Swapping side chains on a nanobody against a LuxR-type protein

The target is an HTH luxR-type domain-containing protein from Sphingobacterium, possibly just one domain of it: MLLNSDFEDIKMQIQKLHPDFFKRLSDKAIQKLTLLDQKYCTYLYLKMTTKQIAQALHVEPQSVRMFKYRLKQKFGLDKEVDLEDFLTNIK

The starting nanobody, numbered sequentially along its chain: QVQLQESGGGLVQAGGSLTLSCAVSGLVFIIRANGWFRQAPGKEREFVAAINNSDGSTYYTDSVKGRFTISRDNAKNTVFLQMNSLKPEDTAVYYCAAIILPINGRPTDEREYNYWGQGTQVTVSS

Modelled complex:
């Protein structure tokens, strides 16, 4: 209902505080990041839970868990690396 | 991304009052609700109070109703917990917390809270 509008506002505010965040995100990926990938990365960076992300994107929680797995592949992250910690500490 | 800093804890006699403050900084515009939780030694952390930032609705656990008041100063990005008629069983570490997405139902489940402060000790003596 307001998700795309909310995402652009969130993106703008993150850029004000951390101007290079989305560039660093793209630089760290070993595959191209789609808009949906960027939304997931943003929501995980903001520490949204699986349930909250599912609600925001109108998907099932299982879909969120599967997408997180795929994001780890797009960043080339080992099995033991926590995706949320990786995103929070992205330089 | 959001930082929460509690203050105002301390030692107070039973029947006394204390005001806790929670300074909120960072991406404050994403916060939809603020809450207070507490954890006594050897006990699970429990919900105390919450405020919905959209409509100002407040929520309290039964044991604090009528004694505690949660409020938010949006200009200062500060959340308060006014605690009156304090009892020894109110002794705990009090945590400020924040929810960053639209609230589905009552904001009383700690698993819905995305950001947490470090806590402030409140000790109520007999």
């Amino acid at each position: 209902m307001l998700l795309n509008s909310d995402f652009e506002d969130i993106k703008m505010q993150i850029q004000k505080l951390h101007p290079d965040f989305f560039k660093r995100l793209s630089d760290k990926a070993i595959q191209k990041l789609t808009l949906l990938d960027q939304k997931y990365c943003t929501y995980l960076y903001l520490k949204m839970t699986t349930k909250q992300i599912a609600q925001a994107l109108h998907v099932e929680p299982q879909s969120v868990r599967m997408f997180k797995y795929r994001l780890k592949q797009k960043f080339g992250l080992d099995k033991e690396v926590d995706l949320e910690d990786f995103l929070t500490n992205i330089k | 991304q959001v930082q929460l800093q509690e203050s105002g804890g301390g030692l107070v006699q039973a029947g006394g009052s204390l005001t806790l403050s929670c300074a909120v900084s960072g991406l404050v515009f994403i916060i939809r609700a603020n809450g207070w939780f507490r954890q006594a030694p050897g006990k699970e952390r429990e919900f105390v109070a919450a405020i919905n930032n959209s409509d100002g609705s407040t929520y309290y656990t039964d044991s604090v109703k009528g004694r505690f008041t949660i409020s938010r100063d949006n200009a200062k990005n500060t959340v308060f917990l006014q605690m009156n008629s304090l009892k020894p069983e109110d002794t705990a570490v009090y945590y400020c917390a924040a929810i960053i997405l639209p609230i589905n139902g009552r904001p009383t489940d700690e698993r819905e809270y995305n950001y947490w402060g470090q806590g402030t000790q409140v000790t109520v003596s007999s």

Every structure and binding outcome here is inferred by computation, and none has been measured.

Problem: The binder's Tyr115, in CDR3, hydrogen bonds to the backbone of target Leu46 and rests against Lys47. Does Y115S help, hurt or leave binding alone?

Solution: It is predicted to hurt badly, and the mutant has no reliable docked position. Serine keeps a hydroxyl but probably lacks the reach and bulk to replace tyrosine. The starting design remains the parent sequence, meaning the best design so far.

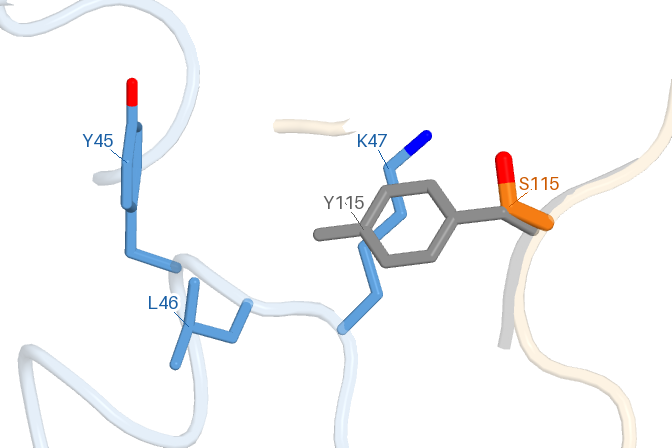
Y115S near target Tyr45, Leu46 and Lys47, with the old side chain gray, the new one orange and the target's residues blue. Dashes in these pictures mark polar contacts in a single prediction; the description keeps to bonds found in a majority of the models.

Problem: Y115N replaces the same tyrosine, with its hold on target Leu46 and Lys47. Does this favour or disfavour binding?

Solution: It disfavours predicted binding, and the placement is again uncertain. Asparagine can donate a hydrogen bond, but it too is probably too short. Tyr115 stays.

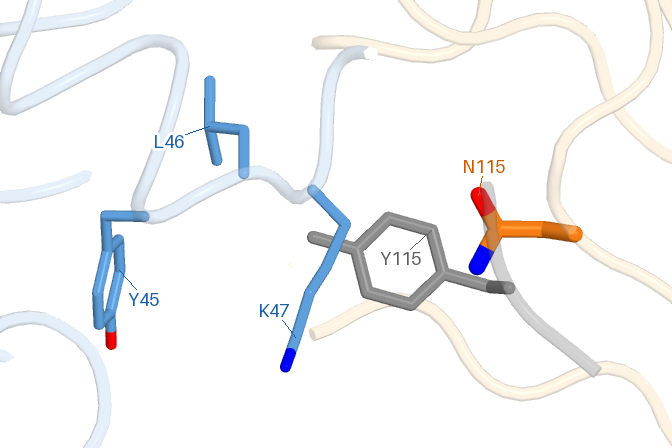
Y115N beside target Tyr45, Leu46 and Lys47.

Problem: The binder's Leu101, also in CDR3, lies against target Met48 and Gln52. If L101I and Y115V were the only differences from the parent sequence, would binding stay the same?

Solution: No, predicted binding falls sharply, with no dependable pose, and neither swap is kept. Losing the tyrosine could be enough to explain this, so we learn little about isoleucine.

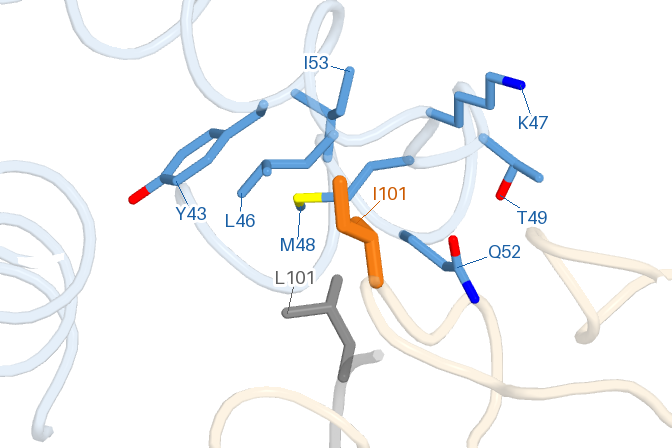
L101I, with the mutant laid onto the parent's pose, near target Met48, Thr49 and Gln52.

Problem: The binder's Ile103, in CDR3, makes no lasting contact with the target. How does I103L alter recognition?

Solution: Predicted recognition improves, and I103L joins the parent sequence. Leucine packs against Lys51, Gln52 and Gln55 on a target helix, although binder Leu101 lets go of Met48. Leucine branches farther from the backbone than isoleucine, which may help it reach the hydrocarbon stems of these polar residues.

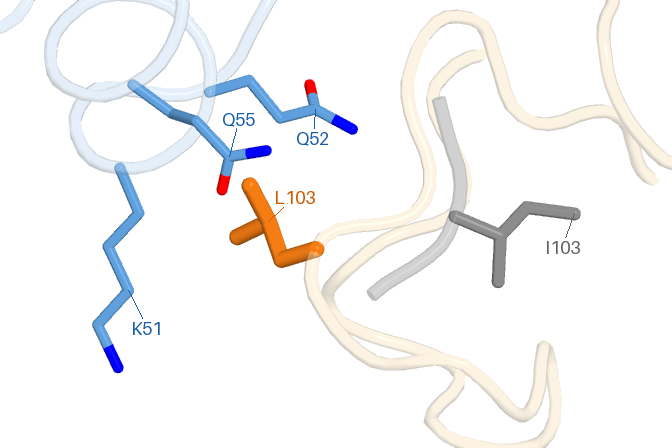
I103L by target Lys51, Gln52 and Gln55, with the old binder laid onto the new pose.

Problem: In CDR1, the binder's Phe29 touches target Ile10 and Gln13. Is F29W bad news for binding?

Solution: No, the prediction is neutral. Tryptophan meets the same two residues, so its larger ring seems to add nothing. The parent sequence keeps Phe29.

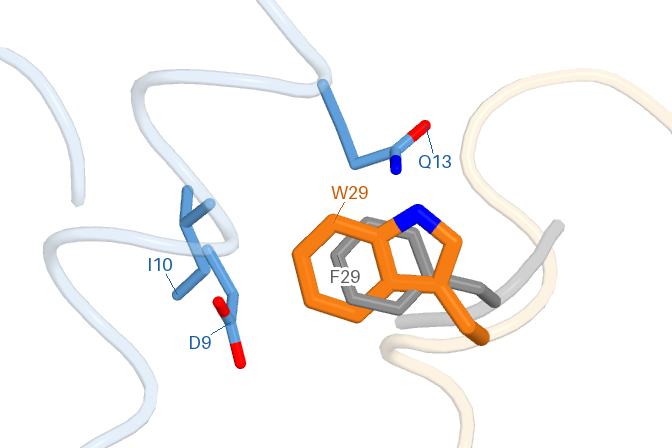
F29W beside target Asp9, Ile10 and Gln13.

Problem: The binder's Pro102, in CDR3, only grazes target Gln55. Does P102I improve affinity?

Solution: Yes, predicted affinity improves, and the swap is carried forward. Isoleucine also only grazes Gln55, so contacts do not explain the gain. Removing proline's backbone constraint may let the loop settle more comfortably.

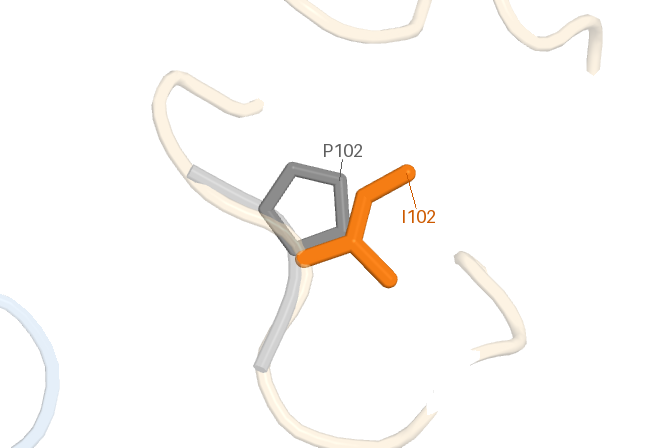
P102I, with no target residue close enough to be drawn.

Problem: The binder's Arg32, in CDR1, brushes target Met1. Would you rate R32K helpful, harmful or neutral?

Solution: Neutral, by prediction. Lysine packs against Met1, and binder Leu101 picks up target Leu2, but these contacts at the probably mobile end of the chain bring no clear benefit. Arg32 stays.

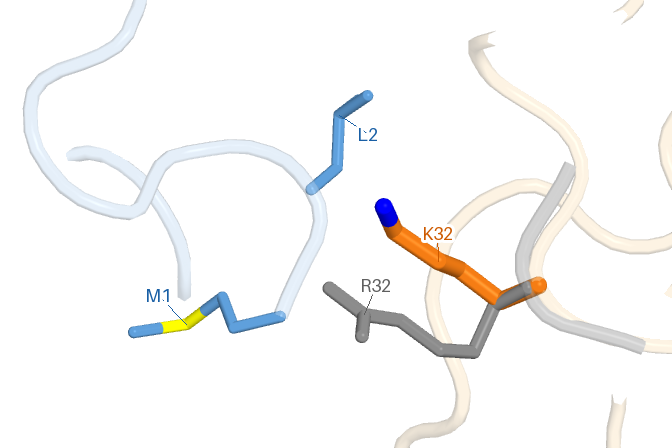
R32K near target Met1 and Leu2.

Problem: The binder's Leu101 now sits against target Gln52 and Gln55, with a backbone hydrogen bond to Gln52. Does L101F favour or disfavour binding?

Solution: It favours predicted binding and enters the parent sequence. Phenylalanine keeps those interactions and adds target Leu2, Met48 and Ala56. Its flat ring seems to fit a nonpolar patch that leucine leaves partly uncovered.

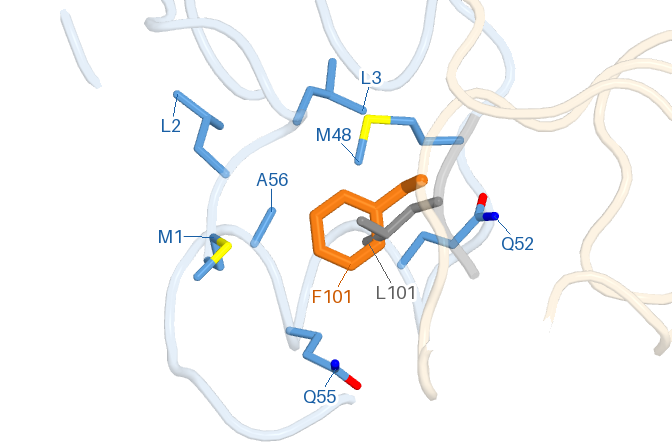
L101F among target Leu2, Met48, Gln52, Gln55 and Ala56.

Problem: The binder's Ala33, in CDR1, has no regular partner on the target. With A33T as the only change, would binding stay the same?

Solution: No, it is predicted to drop steeply, so Ala33 stays. Threonine finds no partner either, but binder Phe101 loses target Gln52 and Gln55, hydrogen bond included, and picks up Ile10. The extra bulk probably disturbs the way CDR3 sits, showing how a residue can matter without touching the target.

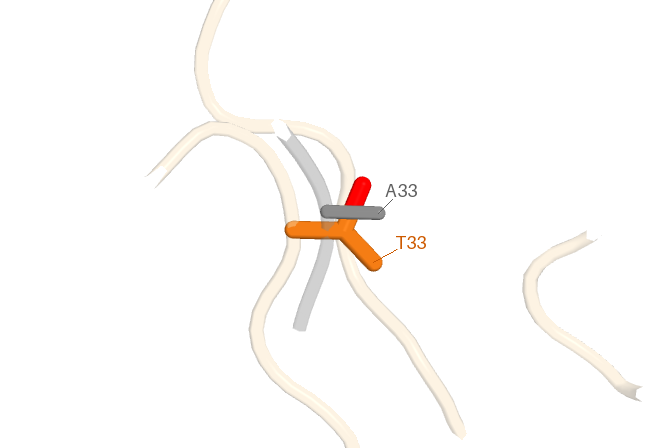
A33T, with no target residue near enough to be shown.

Problem: The binder's Arg32 now has no steady target contact, while Tyr115 still holds target Leu46 and Lys47. How do R32Q and Y115H together alter recognition?

Solution: Predicted recognition gets much worse, and both are dropped. Glutamine makes no steady contact, histidine keeps tyrosine's interactions, and binder Asn114 adds packing against target Lys47. The contacts do not account for the loss, and either swap could be responsible.

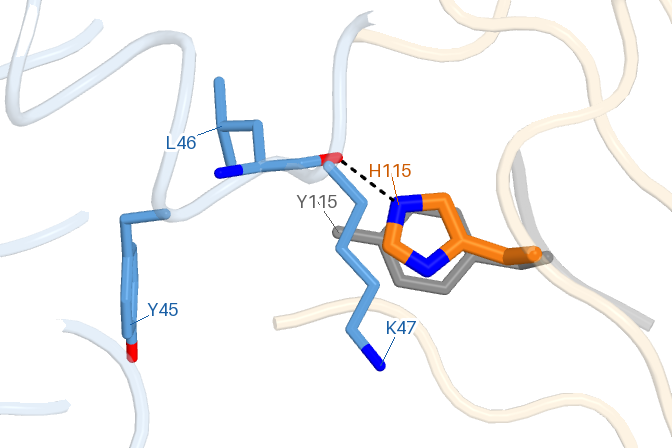
Y115H beside target Tyr45, Leu46 and Lys47.

Problem: The binder's Leu27, in CDR1, nestles against target Ile14 and Leu17. Is L27F bad news when paired with Y115H, at the tyrosine that meets target Leu46 and Lys47?

Solution: Yes, predicted binding suffers heavily, and the parent sequence stands. Yet phenylalanine adds target His18, Tyr45 and Leu46, histidine preserves tyrosine's contacts, and binder Asn114 again packs against Lys47. Appearing in both pairs makes the smaller, more polar histidine a suspect, though neither mutant isolates it.

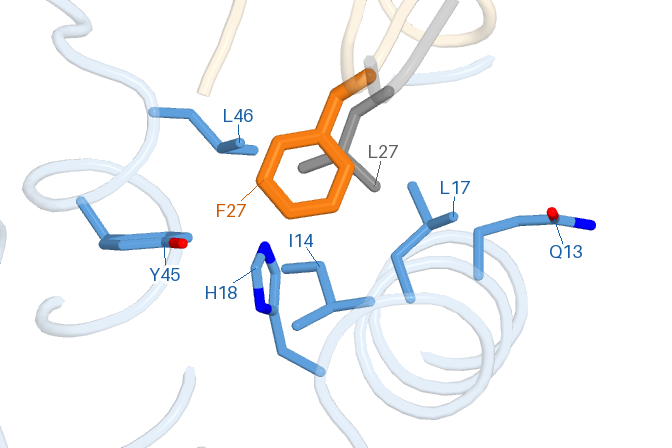
L27F among target Ile14, Leu17, His18, Tyr45 and Leu46.

Problem: The binder's Phe101 covers target Leu2, Met48, Gln52, Gln55 and Ala56, while Leu103 lies along Lys51, Gln52 and Gln55. Do F101W and L103V improve affinity?

Solution: No, predicted affinity drops, and neither is kept. Tryptophan gains a hydrogen bond to Gln55 but loses Leu2. Valine keeps the backbone hydrogen bond to Gln55 but no longer packs against it. Either an oversized ring or a shortened neighbour could loosen the fit.

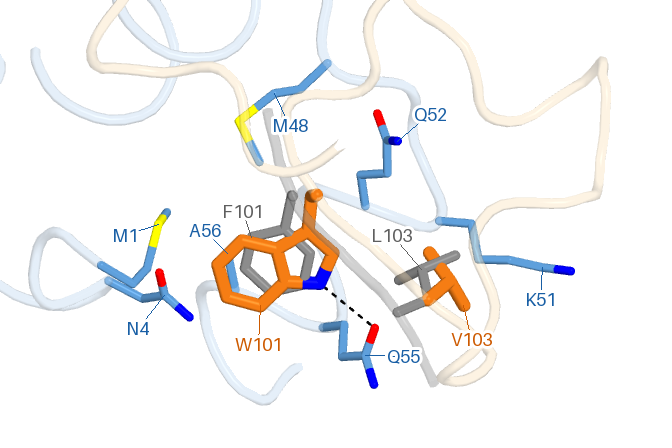
F101W and L103V near target Met48, Lys51, Gln52, Gln55 and Ala56.

Problem: L27E replaces the binder leucine that touches target Ile14 and Leu17. Does it help, hurt or make no difference?

Solution: It hurts in the prediction, so Leu27 stays. Glutamate hydrogen bonds to target His18 and Tyr45 and packs against Leu17 and Tyr45, but gives up Ile14. The new bonds probably cannot repay the cost of drawing a charge out of water into a greasy patch.

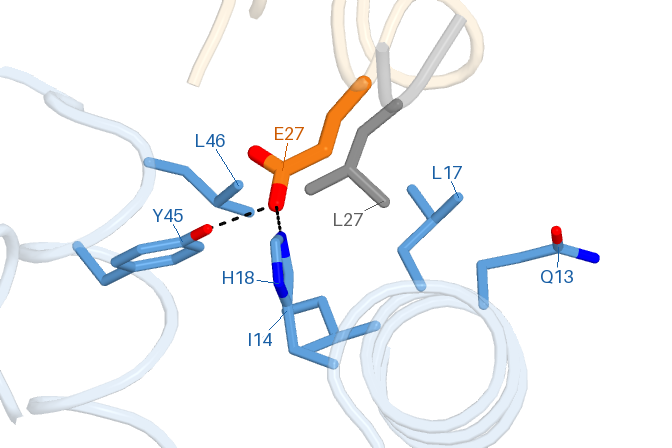
L27E near target Ile14, Leu17, His18 and Tyr45.

Problem: Y115F removes just the hydroxyl from the binder tyrosine that bonds to target Leu46 and leans on Lys47. Does it favour or disfavour binding?

Solution: It disfavours modelled binding, and Tyr115 is retained. Phenylalanine packs against both residues but cannot make the hydrogen bond. Alongside the serine and asparagine mutants, this suggests the site wants both the ring and the hydroxyl at its tip.

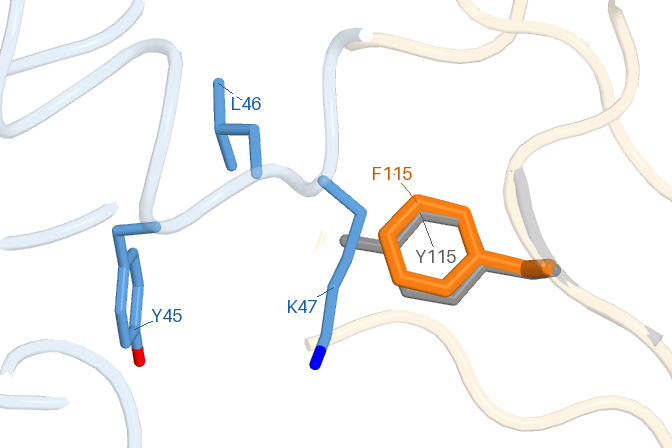
Y115F against target Tyr45, Leu46 and Lys47.

Problem: The binder's Arg32 has no persistent target contact in the parent sequence. If R32L were the only difference, would binding be unchanged?

Solution: No, it is expected to decrease, so Arg32 stays. Leucine has no steady partner either, leaving contacts silent on the cause. Since lysine is tolerated, a long, positively charged side chain may suit this spot.

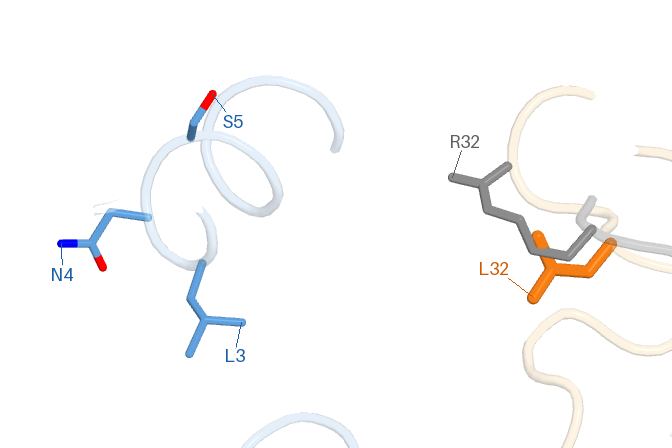
R32L near target Leu3, Asn4 and Ser5.

Problem: The binder's Phe29 now touches target Asp9 and Gln13, while Asn104, in CDR3, has no lasting contact. How do F29L and N104G alter recognition?

Solution: Modelled recognition improves, and both join the parent sequence. Leucine touches only Gln13, and glycine just skims target Gln55. Position 29 apparently needs no aromatic ring, and glycine may ease a turn in CDR3, but the credit cannot be divided.

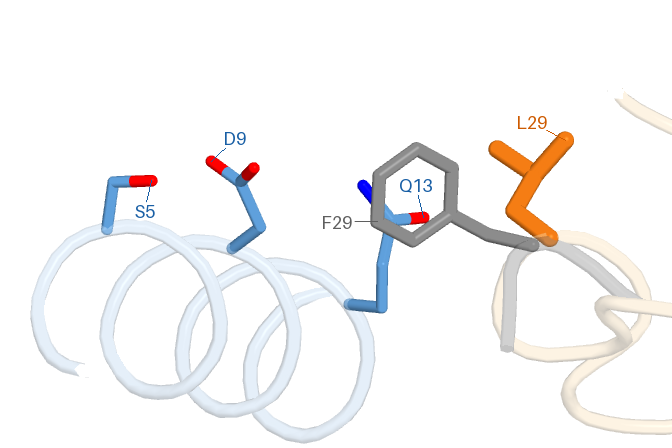
F29L beside target Ser5, Asp9 and Gln13.

Problem: The binder's Phe101 currently contacts target Met1, Met48, Gln52, Gln55 and Ala56. Is F101I bad news for binding?

Solution: Yes, predicted binding suffers greatly, and Phe101 stays. Isoleucine keeps Met48 and Gln52, including the backbone hydrogen bond, and trades Met1 for Leu2, but loses Gln55 and Ala56. It probably cannot span the patch as the ring does.

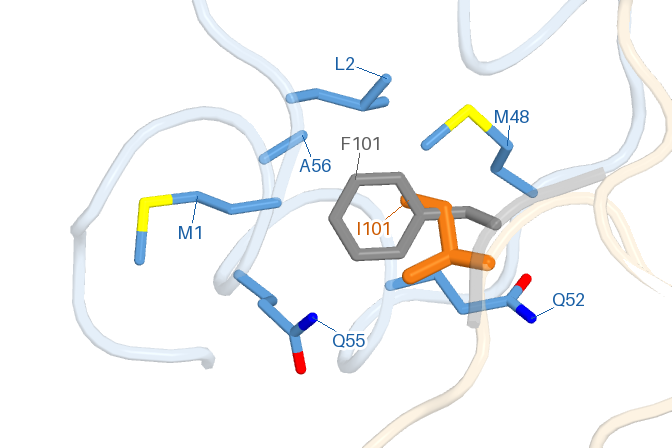
F101I among target Met1, Leu2, Met48, Gln52, Gln55 and Ala56.

Problem: The binder's Phe101 spans the target from Met48 to Ala56, while Arg111, also in CDR3, lightly touches Thr49. Do F101P and R111D improve affinity?

Solution: No, predicted affinity drops sharply, and both are discarded. Proline makes no steady contact, and aspartate still only brushes Thr49. The loop seems to shift: binder Leu103 leaves target Lys51 and Gln52, and Ile102 meets Asp6, Ile10 and Tyr43. Proline, lacking both an aromatic ring and a backbone NH, is the likelier cause, though the charge reversal may contribute.

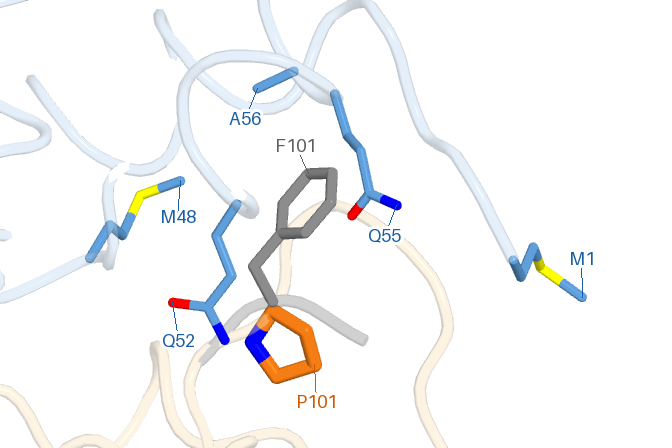
F101P near target Met1, Met48, Gln52, Gln55 and Ala56.

Problem: The binder's Asp55, in CDR2, has no steady target contact, and its Glu112, in CDR3, makes a backbone hydrogen bond to target Gln52. Do D55G and E112D help, hurt or do neither?

Solution: They are predicted to help, and both are kept. Glycine has no steady contact either, and aspartate preserves the bond to Gln52. Meanwhile, binder Phe101 gains packing against target Asn4, and Ile102 forms a backbone hydrogen bond to it. The benefit may be indirect, and cannot be assigned to either swap alone.

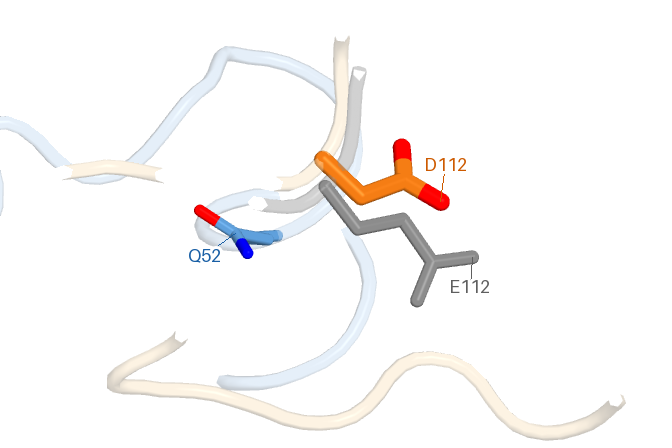
E112D beside target Gln52.

The best design overall carries F29L, D55G, L101F, P102I, I103L, N104G and E112D. Its modelled interface is confident, and it is predicted to bind far better than the start: QVQLQESGGGLVQAGGSLTLSCAVSGLVLIIRANGWFRQAPGKEREFVAAINNSGGSTYYTDSVKGRFTISRDNAKNTVFLQMNSLKPEDTAVYYCAAIIFILGGRPTDERDYNYWGQGTQVTVSS

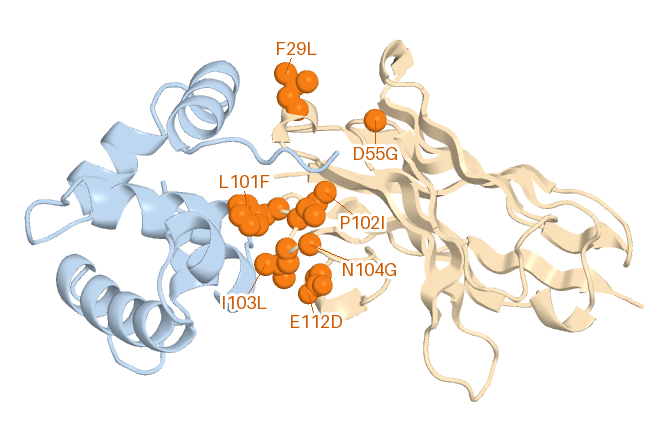
The whole final complex, with the target pale blue, the binder pale orange and the side chains that differ from the start as orange spheres.

So what does this target want? The predictions favour a CDR3 that covers the target's stretch from Leu46 to Ala56. On the binder, that means phenylalanine at 101 over target Met48, Gln52, Gln55 and Ala56, leucine at 103 along Lys51, Gln52 and Gln55, and tyrosine at 115 reaching the Leu46 backbone. Isoleucine is preferred to proline at 102. Binder Gln1, Ile30, Ile100 and Asn114 also contact the target, but their alternatives are untested.

In CDR1, the predictions favour leucine at 27 against target Ile14 and Leu17, a small alanine at 33, and arginine or lysine at 32, where arginine ends up touching target Asn4 and Ser5. Position 29 accepts several nonpolar side chains. The predictions discourage replacing Tyr115, shrinking Phe101, putting a negative charge at 27 or crowding position 33, and they warn against assuming that extra contacts mean a better binder.